Student: The site on this 2'-5' RNA ligase from Shirahamavirus PTm1 mixes aromatic rings with lysines, an arginine and aspartates. How does a 63-residue minibinder cover the greasy parts while satisfying the charges?

The target: MKKVTYYFATQLKDVDNKFQEAQVSIPSTSLHFDDIDTHARGLETERHVTLYFSVTENDHISLVNLEAGLRHVVPQVDLDTEVEITDVFVFKTDKYEAIVAKTNNESLNEVNAKLVSHMMLYGIEPMRKEFKQHVTLGYVKVGESDKLIPQLKDKLVGTKFIVDVFKTARTDKAETYKTKVETELKFV

The starting binder: SVVMDRLEQFLRDNDDDSSSSSSSSSRPRAADFLQDLYDEFVKDGKGTEKDIEQVETAIDIVQ

In silico complex, binder last:
Amino acid sequence: MKKVTYYFATQLKDVDNKFQEAQVSIPSTSLHFDDIDTHARGLETERHVTLYFSVTENDHISLVNLEAGLRHVVPQVDLDTEVEITDVFVFKTDKYEAIVAKTNNESLNEVNAKLVSHMMLYGIEPMRKEFKQHVTLGYVKVGESDKLIPQLKDKLVGTKFIVDVFKTARTDKAETYKTKVETELKFV
Amino acid sequence: SVVMDRLEQFLRDNDDDSSSSSSSSSRPRAADFLQDLYDEFVKDGKGTEKDIEQVETAIDIVQ
Repeated sequence: MKKVTYYFATQLKDVDNKFQEAQVSIPSTSLHFDDIDTHARGLETERHVTLYFSVTENDHISLVNLEAGLRHVVPQVDLDTEVEITDVFVFKTDKYEAIVAKTNNESLNEVNAKLVSHMMLYGIEPMRKEFKQHVTLGYVKVGESDKLIPQLKDKLVGTKFIVDVFKTARTDKAETYKTKVETELKFV
Repeated sequence: SVVMDRLEQFLRDNDDDSSSSSSSSSRPRAADFLQDLYDEFVKDGKGTEKDIEQVETAIDIVQ
């Protein structure tokens, strides 16, 4: 079956140095690397909050239509561009552990909800119904995250970052997911 | 876990490595596979509650 991914995110372009300082404080010996490209390698360099992600057989939505969706949705939200980090959390697997900064900005919850409604006009549902706002910091070896969390919380909880750049993209299975078409828009 | 072992095997079997043009091509492939696995566990009724939780965690990671 032919599938596509549709993706919306806000990109952290002007992250203050506290975020980068927290990431580099993770010892290089703790970082997860493997011999295959599993996406879960080392420190995250393209910092973002995913706002919508779908995998679907409905491949009719062009990048132009996705961009139009952003231009429709984002201006409807009274965007609170200062996003506060509320916690540091870990997604644990038996292969690696993903360390994430948690956020709960209400305007981004509204952007997510409006993006879900917008894509539903095409009959497309998000991959996950629950919206978990987070920014991935990096990936560590199994068992390495628990000792890192207290100091990462000390560095990050209560700090803020700016969200004003939004990205949308599509990636087709028919192109073996090698070609992503994407655009970024700055708002405010 | 069954989820992570199957995902790793899928990525090895379909490995076109980081030779792709700096796009994060493994994330769309992983997401595609994880959607199929979620459907196997939920729609086909073949997954335990723990299997479903594990696949949902993997999905949260790749998004």

Tutor: It begins with three helices, setting nonpolar side chains against the rings and pairing opposite charges. All structures and binding outcomes here are computational predictions, not measured in any experiment. Each design is compared with the template, the best binder so far.

Student: What happens to binding with D17E and R27I?

Tutor: It likely goes down. Position 17 has no steady contact either way. Arg27 grazes the target's His39 and His48, whereas isoleucine rests against its His39 and Phe53. Binder Asp32 also loses a salt bridge to target Lys173, which may contribute.

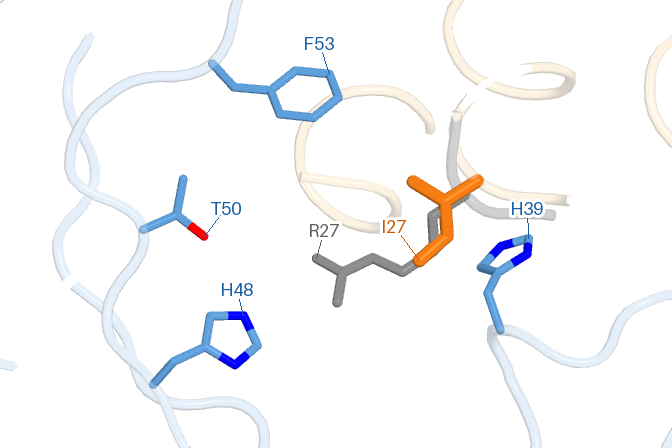
R27I beside target His39, His48 and Phe53, with the old side chain gray, the new one orange and target residues blue. Here and below, any dashes link polar atoms that lie close in one sampled model; a bond that most other predictions lack is treated as absent in the text.

Student: Would R27Y with P28R leave binding unaffected?

Tutor: No, it is predicted to drop sharply. Pro28 lies against the target's Thr171 and Tyr177, and a long, charged arginine may fit poorly there. The variant cannot be placed reliably, so that is conjecture.

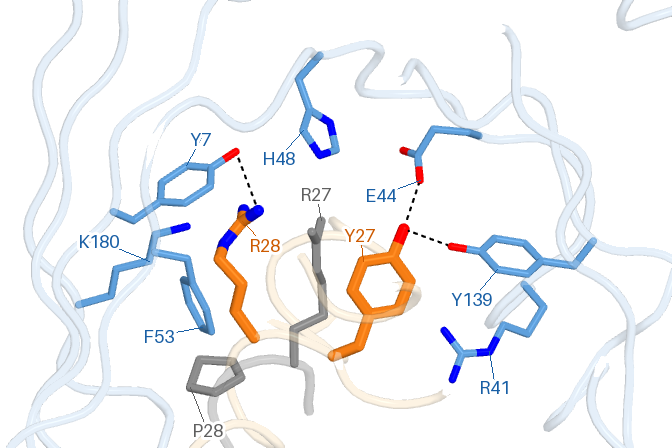
P28R and R27Y with target Tyr7, His48 and Phe53.

Student: Does A31F help or hurt?

Tutor: It hurts badly in the prediction. Ala31 nestles against the target's Phe53 and Met127. No dependable pose emerges with phenylalanine, suggesting there is room for a methyl group but not a ring.

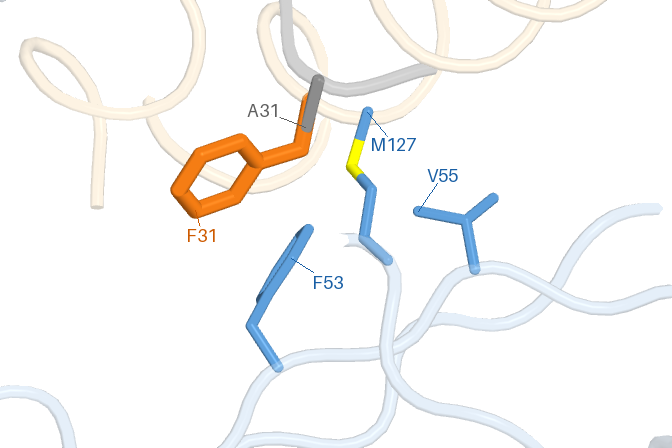
A31F with target Phe53, Val55 and Met127.

Student: Do M4S and D60E make a weaker or stronger partner?

Tutor: Much weaker, the model suggests, with an uncertain pose. Met4 covers the target's Thr93, Lys95 and Tyr96, and Asp60 forms salt bridges with its Arg128 and Lys132. Serine offers less nonpolar surface, while glutamate moves the charge outward. Either could be responsible.

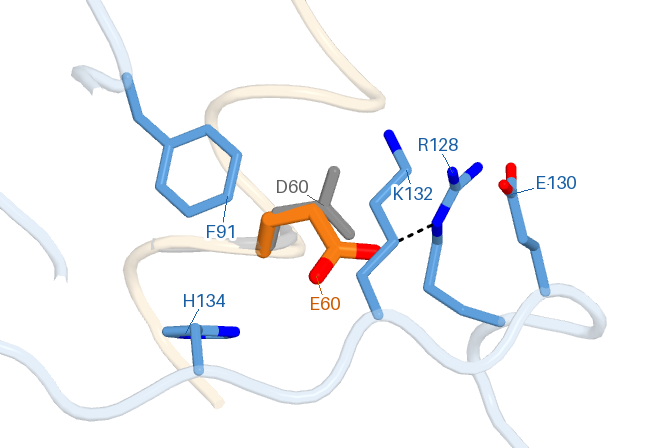
D60E with target Phe91, Arg128 and Lys132.

Student: Tell me whether L11Y with Q63E binds better or worse than the template.

Tutor: Far worse, as computed. Leu11 touches target Thr38, while Gln63 lies against target Phe53 and hydrogen-bonds through its backbone to target Thr50. A bulkier ring or an added charge might disturb these contacts, but no trustworthy structure shows which.

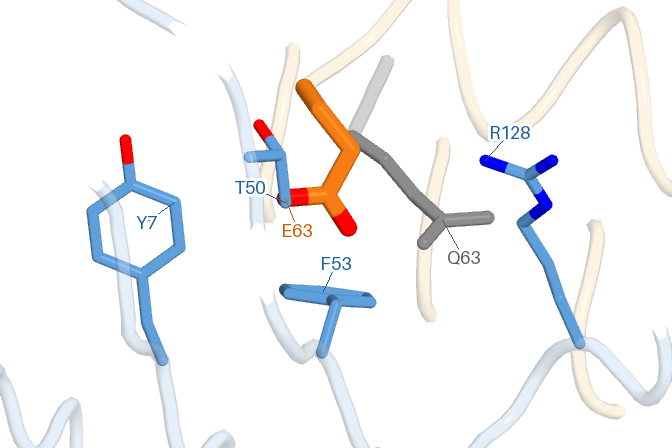
Q63E with target Thr50 and Phe53.

Student: Do S1N and D5P favour binding or disfavour it?

Tutor: They are predicted to disfavour it strongly, and the pose is unresolved. Ser1 makes a backbone hydrogen bond to target Asp94, and Asp5 pairs with target Lys95. Proline removes that charge and, lacking a backbone NH, may distort the first helix.

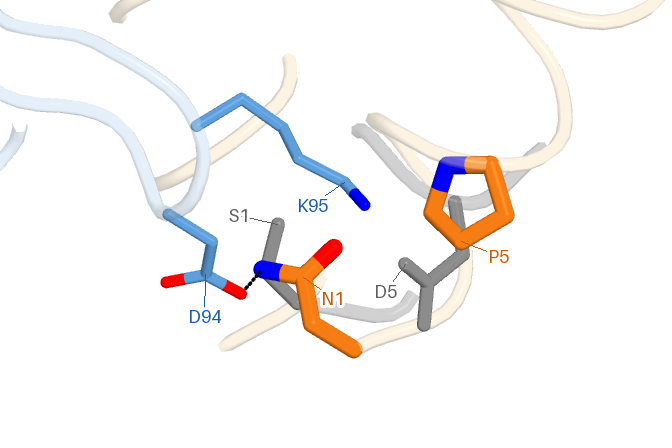
S1N and D5P with target Asp94 and Lys95.

Student: What happens with R29F and T57M?

Tutor: Binding likely falls a long way. Arg29 leans on target Tyr177, and Thr57 on target Phe91. Greasier side chains might seem suited to these rings, yet the model finds no convincing arrangement, leaving the loss unexplained.

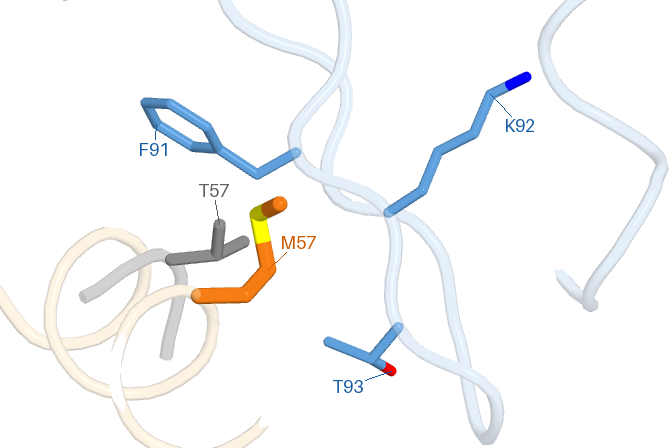
T57M with target Phe91, Lys92 and Thr93.

Student: Is binding unaffected by S1H and R12M?

Tutor: No, a steep drop is expected. His1 keeps the backbone bond to target Asp94 and adds contact with it. Met12 still touches target Ile36 but cannot make arginine's salt bridge to target Asp35, a plausible cause.

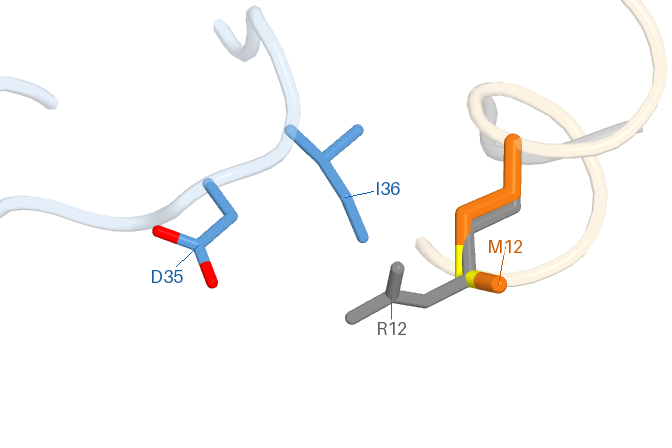
R12M with target Asp35 and Ile36.

Student: Do S1Y and D16E help or hurt?

Tutor: They hurt predicted binding greatly. Tyr1 loses the bond to target Asp94, and Glu16 loses aspartate's salt bridge to target Lys178. The link between binder Asp32 and target Lys173 goes too. Keeping a charge evidently does not guarantee keeping its partner.

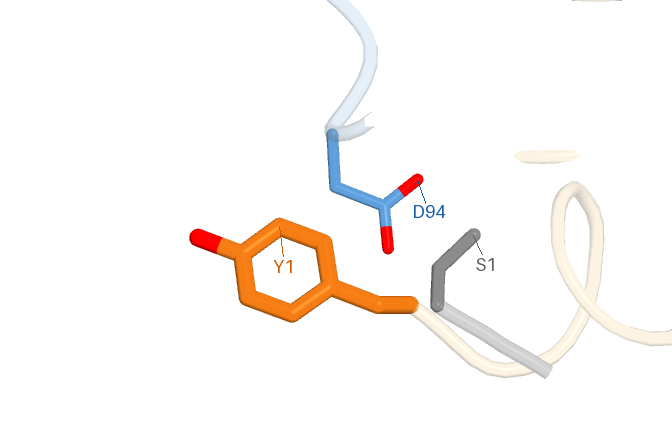
S1Y with target Asp94.

Student: Is the D15N and S24N design a weaker or stronger partner?

Tutor: Stronger, the model indicates, so it becomes the template. Neither original residue has a steady contact, nor does Asn15, and Asn24 only brushes the target's Thr38 and Lys178. Binder Ser26 gains hydrogen bonds with target Thr38, and binder Leu11 reaches target Asp37. The benefit may be indirect, and neither mutation can take sole credit.

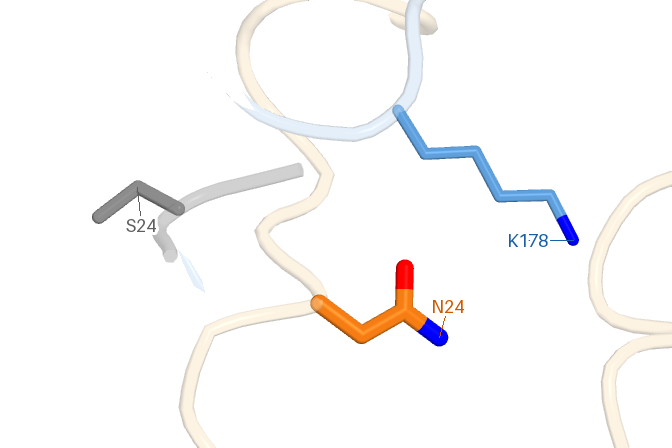
S24N with target Lys178, the old binder laid onto the new pose.

Student: Does P28F leave binding better or worse?

Tutor: Better, by prediction, and it joins the template. Proline here touches only target Thr171. Phenylalanine keeps that contact and adds the target's Thr5, Tyr7, Phe53, Ala169 and Thr179, probably filling a largely nonpolar hollow. Binder Arg27 also gains a hydrogen bond to target Tyr7, though binder Ser26 loses some contact with target Asp37.

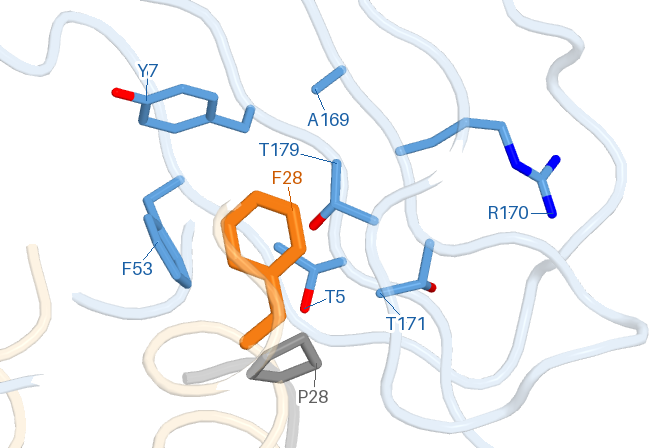
P28F with target Thr5, Tyr7, Phe53, Ala169, Thr171 and Thr179.

Student: Does D32E favour binding or disfavour it?

Tutor: Neither, the prediction suggests, so Asp32 stays. Glutamate gives up the salt bridge to target Lys3 and contact with target Tyr177, but hydrogen-bonds to the target's Thr5 and Thr171. The exchange seems roughly even.

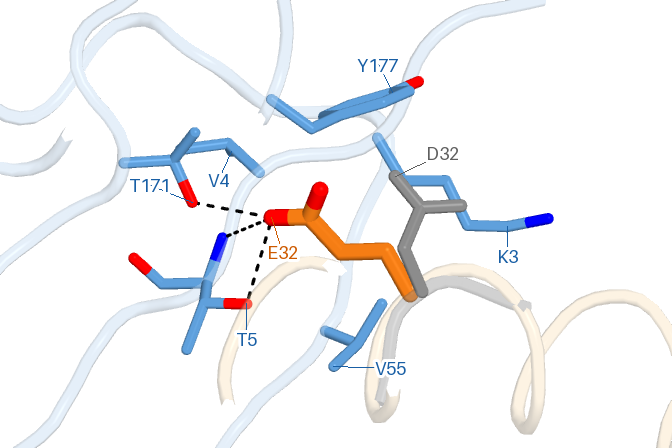
D32E with target Lys3, Thr5, Thr171 and Tyr177.

Student: What happens to binding with R27M and E56P?

Tutor: It likely plummets, and no credible pose remains. Arg27 now hydrogen-bonds to the target's Tyr7 and Thr50, and Glu56 pairs with its Arg128. Neither replacement can supply those side-chain bonds, and proline may also bend the third helix.

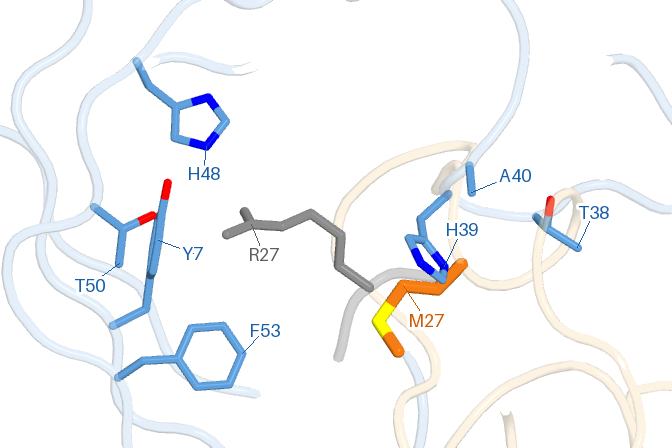
R27M with target Tyr7, His39 and Thr50, the variant laid onto the earlier design's pose.

Student: Would S22R and R29L leave binding unaffected?

Tutor: Essentially yes, as modelled, so the template stands. Ser22 has no steady contact, and arginine merely skims the target around Thr38 and His39. Leu29 keeps touching target Tyr177 but loses the hydrogen bond to its backbone. Binder Arg27 loses its bond to target Tyr7, while binder Ser26 gains one to target Thr38, perhaps compensating.

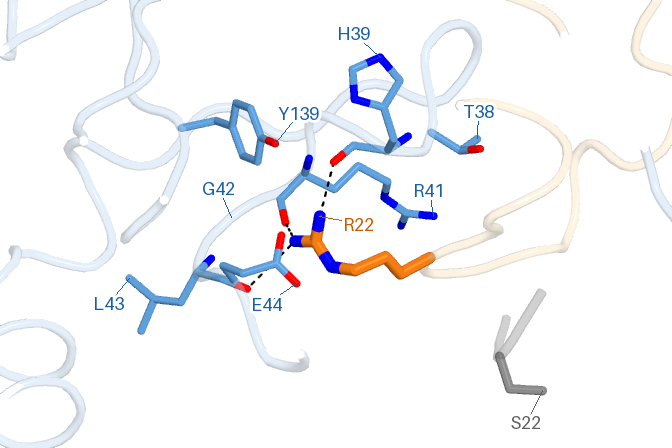
S22R with target Thr38, His39 and Leu43, the old binder laid onto the new pose.

Student: Do F10W and I61Y help or hurt?

Tutor: They hurt severely, according to the model. Trp10 meets target Tyr177 as phenylalanine does. Ile61 sits among the target's Phe91, Tyr96 and Ala98; tyrosine leaves the latter two for its Phe89, Val100, His134 and Lys102. Binder Arg27 loses its bond to target Thr50, and binder Asp60 its contact with target Phe91. The added bulk may unsettle the fit.

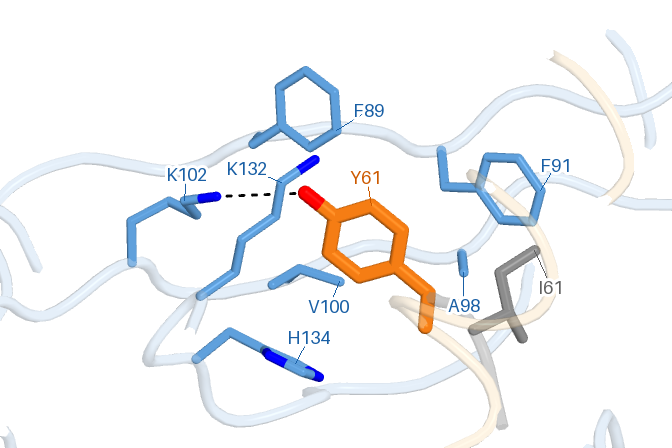
I61Y with target Phe89, Phe91, Val100, Lys102 and His134.

Student: Do D32E and Q63M make a weaker or stronger partner?

Tutor: Neither, in the prediction, and they are not kept. Glu32 makes the same trade as before. Met63 preserves glutamine's contacts and adds the target's Met127 and Arg128, without evident benefit.

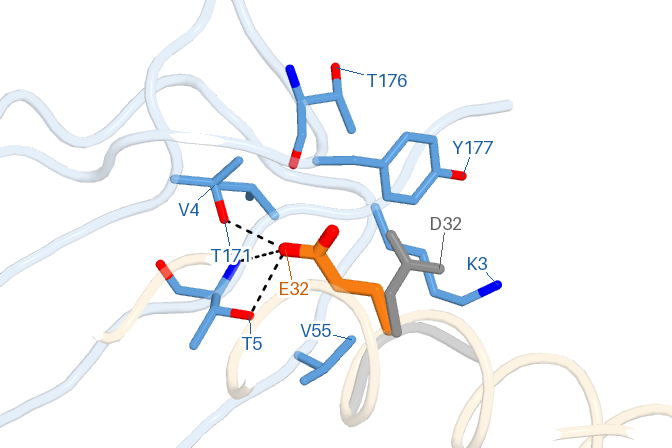
D32E with target Lys3, Val4, Thr5 and Thr171.

Student: Do S22R and A30W leave binding better or worse?

Tutor: Much worse, as predicted. Arg22 only grazes target Asp37. Ala30 scarcely reaches target His39, whereas tryptophan presses against it and target Tyr96. Binder Arg27 loses its bond to target Thr50, and binder Glu56 its salt bridge to target Arg128. Since S22R appeared in a neutral design, crowding by tryptophan is the likelier cause.

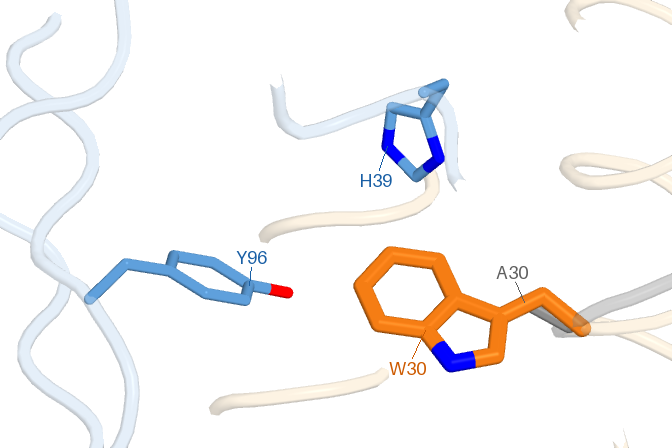
A30W with target His39 and Tyr96.

Student: Which design comes out best overall?

Tutor: The one carrying D15N, S24N and P28F, which has a confidently modelled interface and is predicted to bind better than the start.

Its sequence: SVVMDRLEQFLRDNNDDSSSSSSNSSRFRAADFLQDLYDEFVKDGKGTEKDIEQVETAIDIVQ

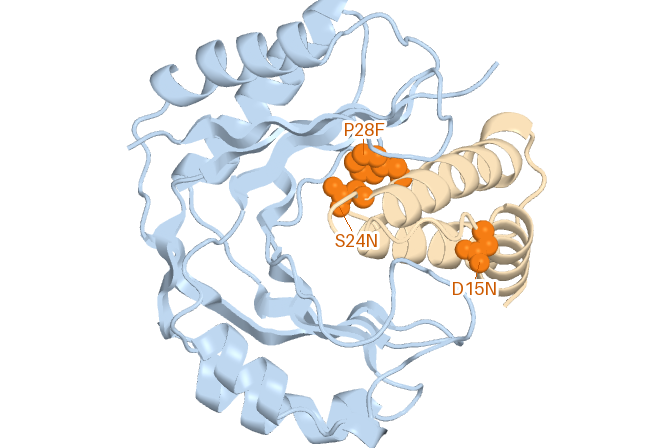
The final complex, target pale blue and binder pale orange, with side chains that differ from the start as orange spheres.

Student: So what does this target want from a binder?

Tutor: The predictions favour an aromatic ring at binder position 28, against the target's Tyr7 and Phe53, with a hydrogen-bonding arginine at 27 and small residues at 30 and 31. Binder Met4 and Ile61 supply nonpolar contact around target Tyr96, and the asparagines at 15 and 24 are favoured as a pair.

Around these, the predictions favour keeping the charge pairs: binder Asp5 and Glu8 with target Lys95, binder Arg12 with target Asp35, and binder Glu56 and Asp60 with target Arg128 and Lys132. Position 32 accepts either acid. Avoid large rings at 30, 31 and 61, prolines at 5 and 56, and stripping those charges, though most of these warnings come from paired mutations. Extra contacts seem worthwhile only when the existing fit survives.